Engineer: The binder covers a patch of strands and adjoining loops on a Gammaproteobacteria target, the microcin J25-processing protein McjB C-terminal domain-containing protein.

The target sequence is: MINEEWFSELETVLFVLEGCQVDCDGMTYLVSHLLKQANVEHCCMFGYVTEKSSGDVVTPHCWITLPGDYIVDLRLRMWLGDFDHIPHGVFKSSCTPDIVYEGKGLRDSNLDVDTLDMMSDGRLSHVKVPSLFY

The starting 88-residue minibinder is: MKYKKLIEFYFDSADDLKELLYSNDDVADVLEEKAYDDDDIDLEELIEDLVDFLDDNNSFAFFEGKNLSLFITADKNGLFRLDIFYEE

Predicted complex (target, then binder):
Amino acid sequence: MINEEWFSELETVLFVLEGCQVDCDGMTYLVSHLLKQANVEHCCMFGYVTEKSSGDVVTPHCWITLPGDYIVDLRLRMWLGDFDHIPHGVFKSSCTPDIVYEGKGLRDSNLDVDTLDMMSDGRLSHVKVPSLFY
Amino acid sequence: MKYKKLIEFYFDSADDLKELLYSNDDVADVLEEKAYDDDDIDLEELIEDLVDFLDDNNSFAFFEGKNLSLFITADKNGLFRLDIFYEE
Repeated sequence: MINEEWFSELETVLFVLEGCQVDCDGMTYLVSHLLKQANVEHCCMFGYVTEKSSGDVVTPHCWITLPGDYIVDLRLRMWLGDFDHIPHGVFKSSCTPDIVYEGKGLRDSNLDVDTLDMMSDGRLSHVKVPSLFY
Repeated sequence: MKYKKLIEFYFDSADDLKELLYSNDDVADVLEEKAYDDDDIDLEELIEDLVDFLDDNNSFAFFEGKNLSLFITADKNGLFRLDIFYEE
């Protein structure tokens, strides 16, 4: 049982990673590592994202899906622009009907902690995923 | 990369994909035109690699060239969709 406040808290802590010099795949691996450490169910996704109103497509793209139709994506605005209607962070997919994610799950990455820490420029140790099931 | 969707096709099997790509002049012309910006791409090998990837029970295939990307995705009923994207 995951409440909506948990997703907001998750978003806040994940923003520590926003400044990392990684693309969407690296960000997905970093976030997945943190979620695994916290025993949070999730799926790493690979595919593309369509903005229906413009017909623009971002490909390839990686993101995370969480229970409750939530998505983690910190790299979509890099391509579609820094606008309020383009989702960023941790959000419910039903709340962004103009933005359609299509893809398939990836197998788990086995990147070691030292590699992930270097990818995050040392930020990884500053992120703690909130406890589930308050 | 930001792209536009050029073409969307549906097919039921790997054999249908080969027939679509070889006998549909519009699809073949687009693939040849967009893929030839990369001299290392052999279109027949690309098609065979995509078919082999699907035959191994994978749920999607992906190729990214200089000016195009291709996705093949499958639903749970085995219907496939080929999406071709190009850079403006």

How do they meet?

Analyst: Binder strand 1 pairs with the backbone of target V57 and T59, while the other strands lay phenylalanines across target F46, Y48 and their neighbours. Every structure and outcome here is computed, and none is measured.

Engineer: What does the first round's mutation, K2F in strand 1, do?

Analyst: The modelled interaction probably gets weaker, so the start remains the baseline. Binder K2 rests against target D56 and forms a salt bridge with it. Phenylalanine cannot pair with that charge, which may be why the variant has no reliable placement.

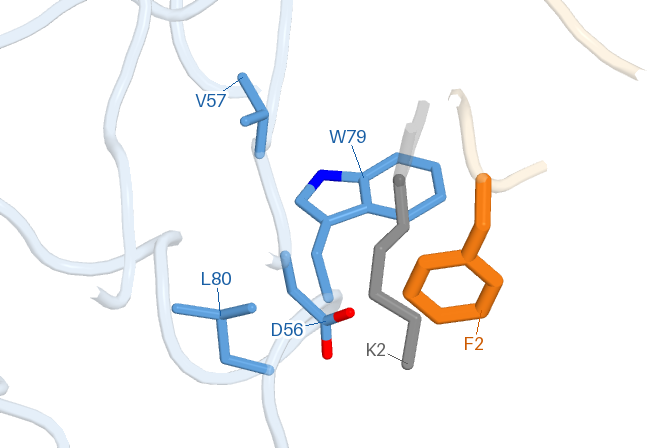
K2F overlaid on the earlier pose, with the old side chain gray, the new one orange, and target D56, V57, W79 and L80 blue. Here and below, any dashes link polar atoms that lie close in one sampled model; only those that persist from model to model count as bonds in the text.

Engineer: And M1E, next door?

Analyst: It is predicted to destabilize the complex. Binder M1 shares a backbone hydrogen bond with target T59, and with glutamate the pose becomes uncertain. Glutamate could make the same bond, so this contact doesn't explain the loss.

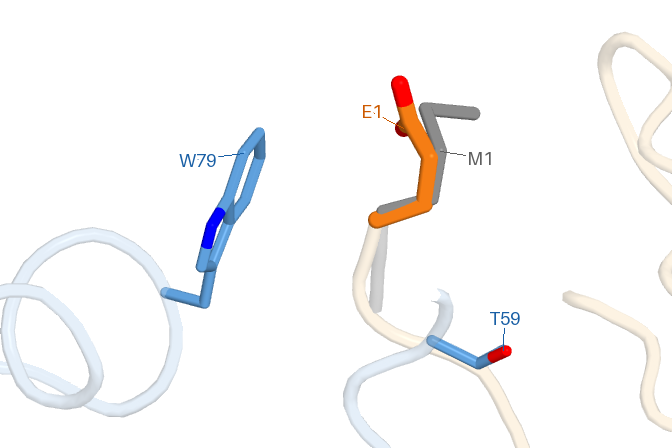
M1E beside target T59 and W79.

Engineer: What about A74W in strand 3 with D83F in strand 4?

Analyst: The modelled interaction weakens, leaving no dependable pose. Binder A74 has a backbone hydrogen bond to target K104, and binder D83 hydrogen-bonds to target Y48. Added bulk or the missing polar group could be responsible.

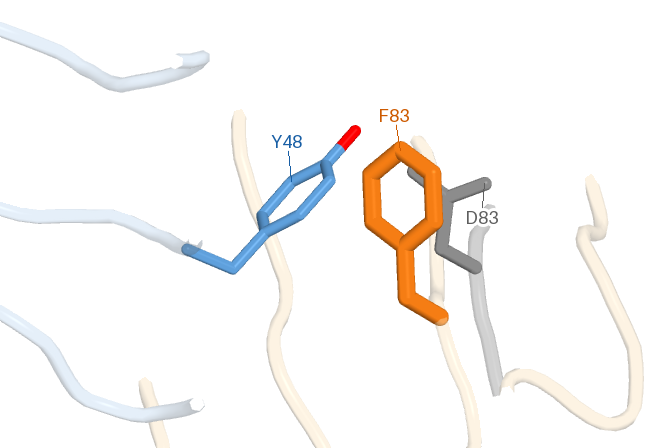
D83F beside target Y48.

Engineer: How does K4Y in strand 1 fare with R81I in strand 4?

Analyst: Together they are predicted to destabilize the complex. Binder K4 bonds to the target's S54 backbone and pairs with its D56, while binder R81 bonds to target Y48 and pairs with E102. No clear pose emerges, plausibly because both salt bridges lose their positive partner.

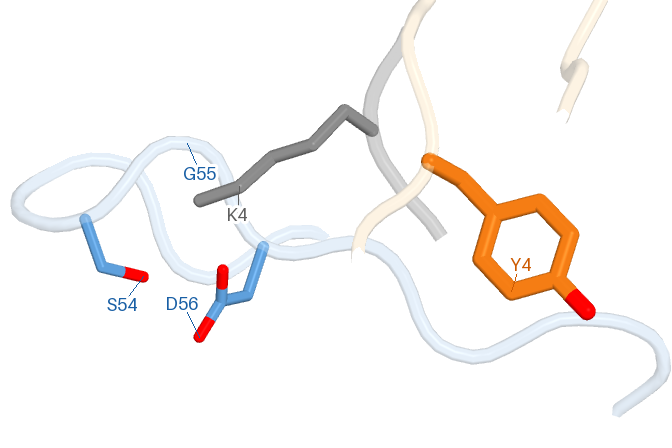
K4Y overlaid on the earlier pose, near target S54, G55 and D56.

Engineer: What happens with L20F, in helix 1?

Analyst: The modelled interaction gets much stronger, and this becomes the baseline. Neither residue keeps steady contact with the target. Elsewhere, binder K4 now meets target G55, and binder K5 lies against target Y48 and hydrogen-bonds to it. The effect looks indirect, perhaps through the larger ring adjusting how the helix supports the sheet.

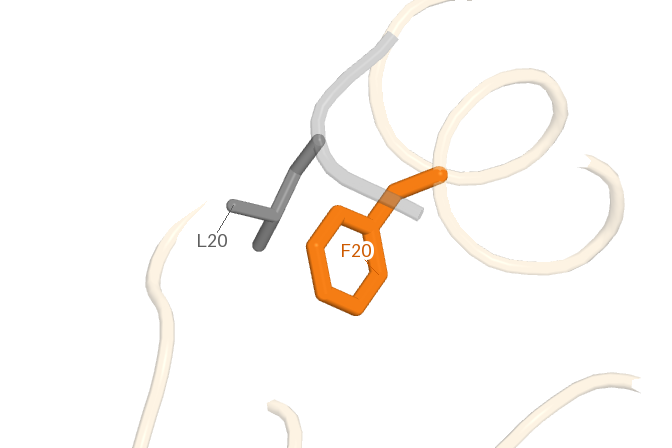
L20F, with no target residue near enough to draw.

Engineer: And F71A, in strand 3?

Analyst: That is predicted to destabilize the complex severely. Binder F71 covers target F46, G47 and Y48, whereas the alanine variant cannot be placed reliably. A methyl group probably leaves a hollow where the ring sits.

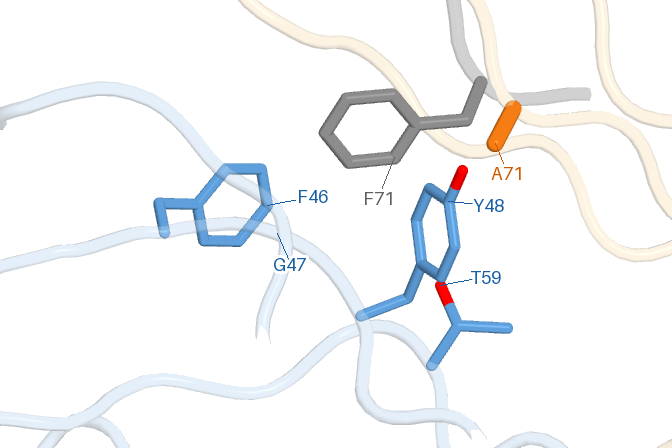
F71A facing target F46, G47, Y48 and T59.

Engineer: What does K4Y do by itself?

Analyst: The modelled interaction becomes much weaker. Baseline K4 reaches the target's S54 backbone, G55 and D56, and with tyrosine the pose is unresolved. Here the mutation is isolated, suggesting that a flexible, positive side chain suits this acidic spot better than a neutral ring.

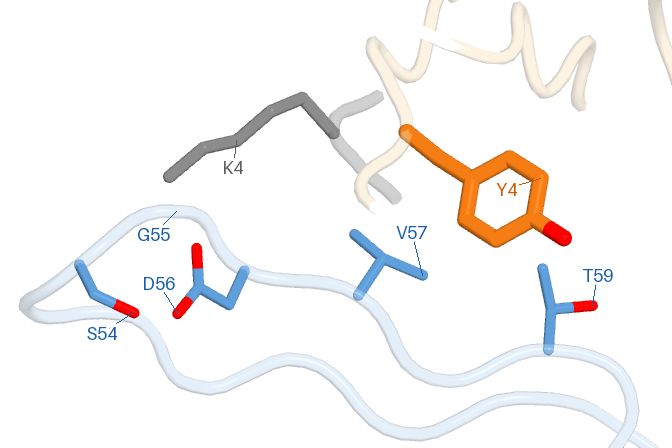
K4Y near target S54, G55 and D56.

Engineer: Suppose K4D comes with F60A in strand 2 and F85Y in strand 4?

Analyst: The trio is predicted to destabilize the complex greatly, with no trustworthy pose. Aspartate may repel target D56. Alanine removes a ring lying on target F46, K104 and L106, and tyrosine adds a hydroxyl where binder F85 meets target Y48, V57 and T59. Their effects can't be separated.

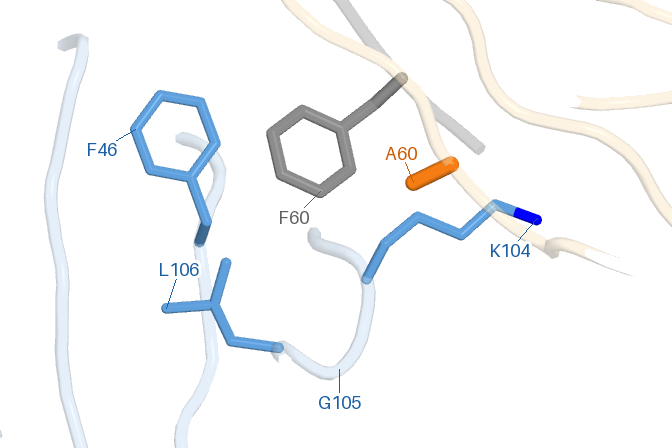
F60A overlaid on the earlier pose, near target F46, K104, G105 and L106.

Engineer: How about Y3F in strand 1 with F71L?

Analyst: This round gives a weaker modelled interaction. Binder F3 keeps the tyrosine's backbone bond to target V57 and its packing against T59, but binder L71 holds only target Y48, losing F46 and G47. The pose shifts, bringing binder K2 onto target W79 and L80 while binder K4 and K5 lose hydrogen bonds. Leucine's reduced coverage is a plausible cause, though it isn't isolated.

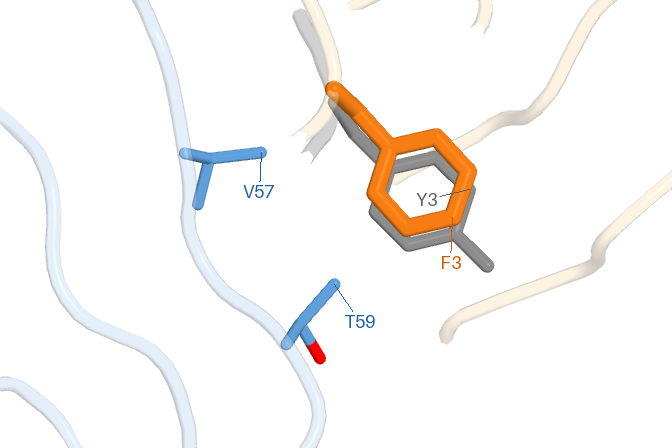
Y3F alongside target V57 and T59.

Engineer: And F71V with D83N?

Analyst: The modelled interaction gets far weaker, and the binder finds no convincing position. Valine is probably too short to replace the ring across target F46, G47 and Y48. Asparagine may also alter binder D83's hydrogen bond and packing with target Y48.

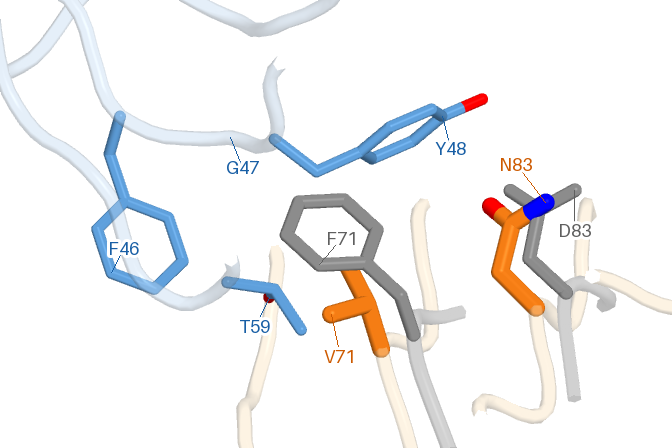
F71V and D83N near target F46, G47, Y48 and T59.

Engineer: What comes of F85M alone?

Analyst: It is predicted to destabilize the complex substantially. Methionine still touches target Y48, V57 and T59, but binder K4 loses target S54 and G55, and binder K5 loses its bond to target Y48. Binder L6 gains contact with that tyrosine, while binder E8 approaches the like-charged target E102. A rigid ring may seat the sheet better than a flexible chain.

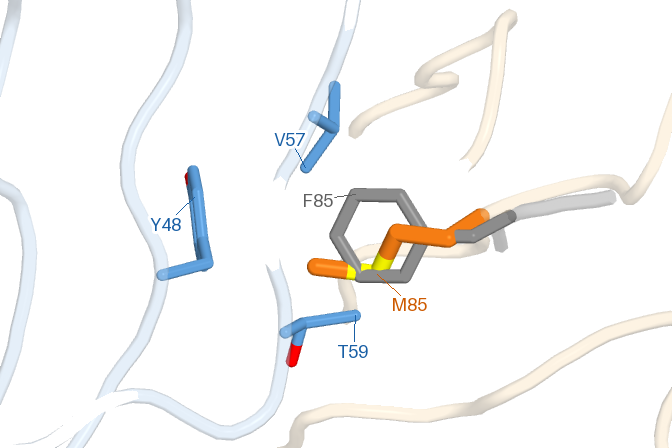
F85M against target Y48, V57 and T59.

Engineer: And F60Y?

Analyst: The modelled interaction strengthens, making this the baseline. Binder Y60 keeps the ring's contacts with target F46, K104 and L106, and adds packing and hydrogen bonds with R107, including to its backbone. Binder F53 and S59 also engage that arginine. The hydroxyl seems to recruit this target loop without sacrificing aromatic packing.

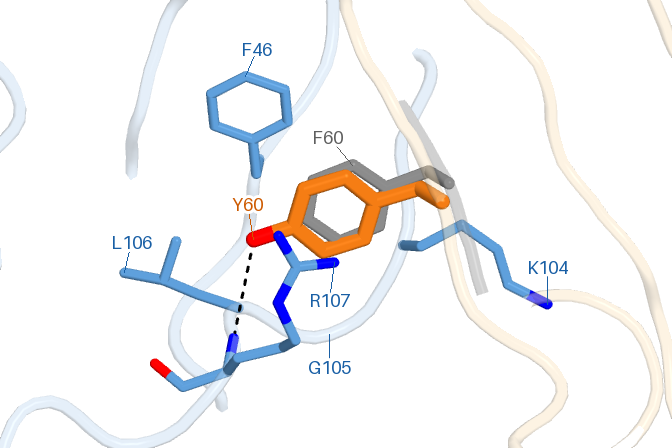
F60Y among target F46, K104, L106 and R107.

Engineer: What about Y3W and Y60F, together with S59G in a loop?

Analyst: They are predicted to destabilize the complex. Binder W3 retains the tyrosine's contacts, but binder G59 loses serine's hydrogen bond to target R107 and only grazes K104. Binder F60 also lets go of target R107, so releasing that arginine is the likeliest explanation.

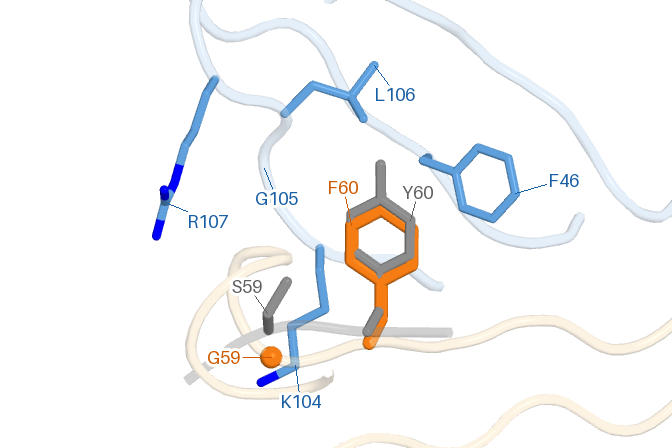
Y60F and S59G near target F46, K104, L106 and R107.

Engineer: How does K2V fare with S69A and F71Y, both in strand 3?

Analyst: The combination is predicted to stabilize the complex, and all three enter the baseline. Binder Y71 still covers target F46, G47 and Y48, and adds hydrogen bonds to the backbones of F46 and K104. Binder V2 gives up the salt bridge but touches target D56 and W79. Binder position 69 has no steady contact either way. The new hydroxyl is an appealing explanation, but it can't take sole credit.

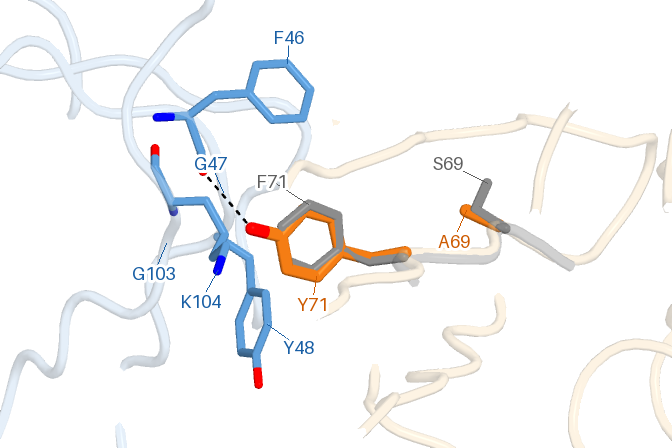
F71Y and S69A near target F46, G47, Y48 and K104.

Engineer: And Y36R in helix 2 with D83S?

Analyst: The modelled interaction gets stronger, and both carry forward. Binder position 36 has no lasting target contact before or after. Binder S83 only brushes target Y48, which now hydrogen-bonds to binder E8 in place of D83, and binder R81 adds packing against target E102. The smaller serine may permit that rearrangement, though Y36R could contribute indirectly.

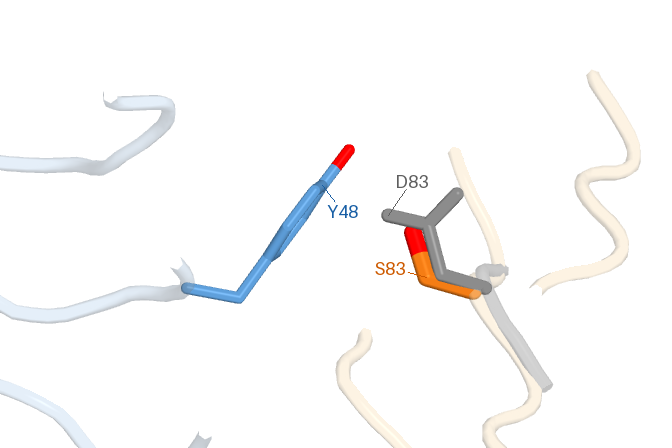
D83S beside target Y48.

Engineer: What do K4T, the loop mutation N58Q and Y71L do?

Analyst: They weaken the modelled interaction, so the baseline stands. Binder T4 merely skims target G55 and D56, without lysine's salt bridge. Binder Q58 preserves a backbone hydrogen bond to target K104. Binder L71 touches target F46 and Y48 but loses G47 and both bonds to the target backbone. The losses at binder positions 4 and 71 could each matter.

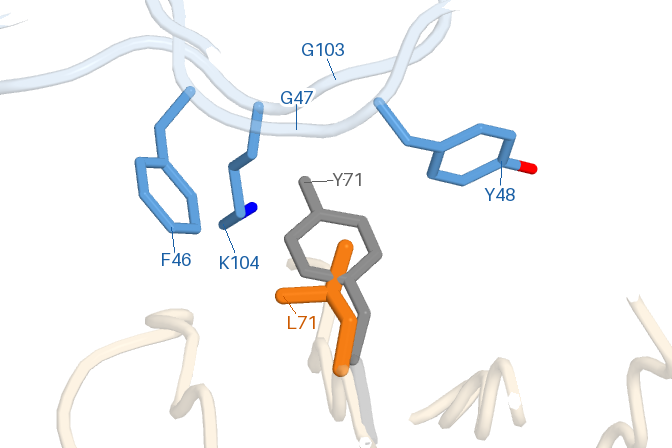
Y71L facing target F46, G47, Y48 and K104.

Engineer: Which design comes out best overall?

Analyst: The one carrying K2V, L20F, Y36R, F60Y, S69A, F71Y and D83S, whose modelled interaction is much stronger than the start's and whose pose is predicted with confidence.

Its sequence is: MVYKKLIEFYFDSADDLKEFLYSNDDVADVLEEKARDDDDIDLEELIEDLVDFLDDNNSYAFFEGKNLALYITADKNGLFRLSIFYEE

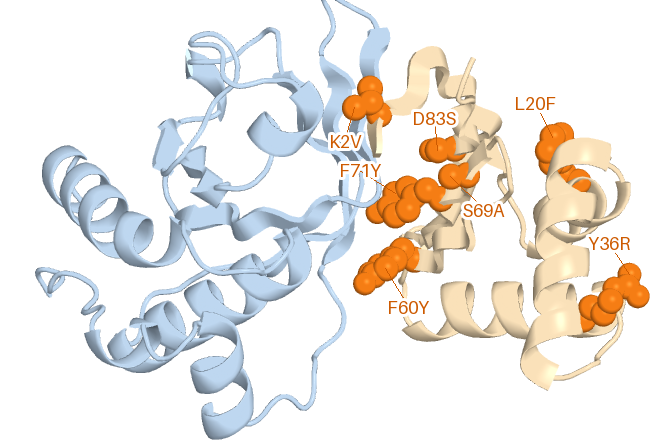
The final complex, with the target pale blue, the binder pale orange and side chains that differ from the start as orange spheres.

Engineer: So what does this target want from a binder?

Analyst: The predictions favor a strand paired with target V57 and T59, beside an aromatic face covering target F46 and Y48. Tyrosine suits binder position 60 and apparently 71, combining ring packing with hydrogen bonds to the target backbone. Phenylalanine is favored at binder 85 and, away from the interface, at 20. Binder K4 and R81 supply positive partners for target D56 and E102, while valine at binder 2 and a small serine at 83 work in combination with other mutations.

The predictions argue against replacing the rings at binder 71 or 85 with nonaromatic side chains, removing the positive charge at binder 4, or giving up the hydrogen bonds to target R107.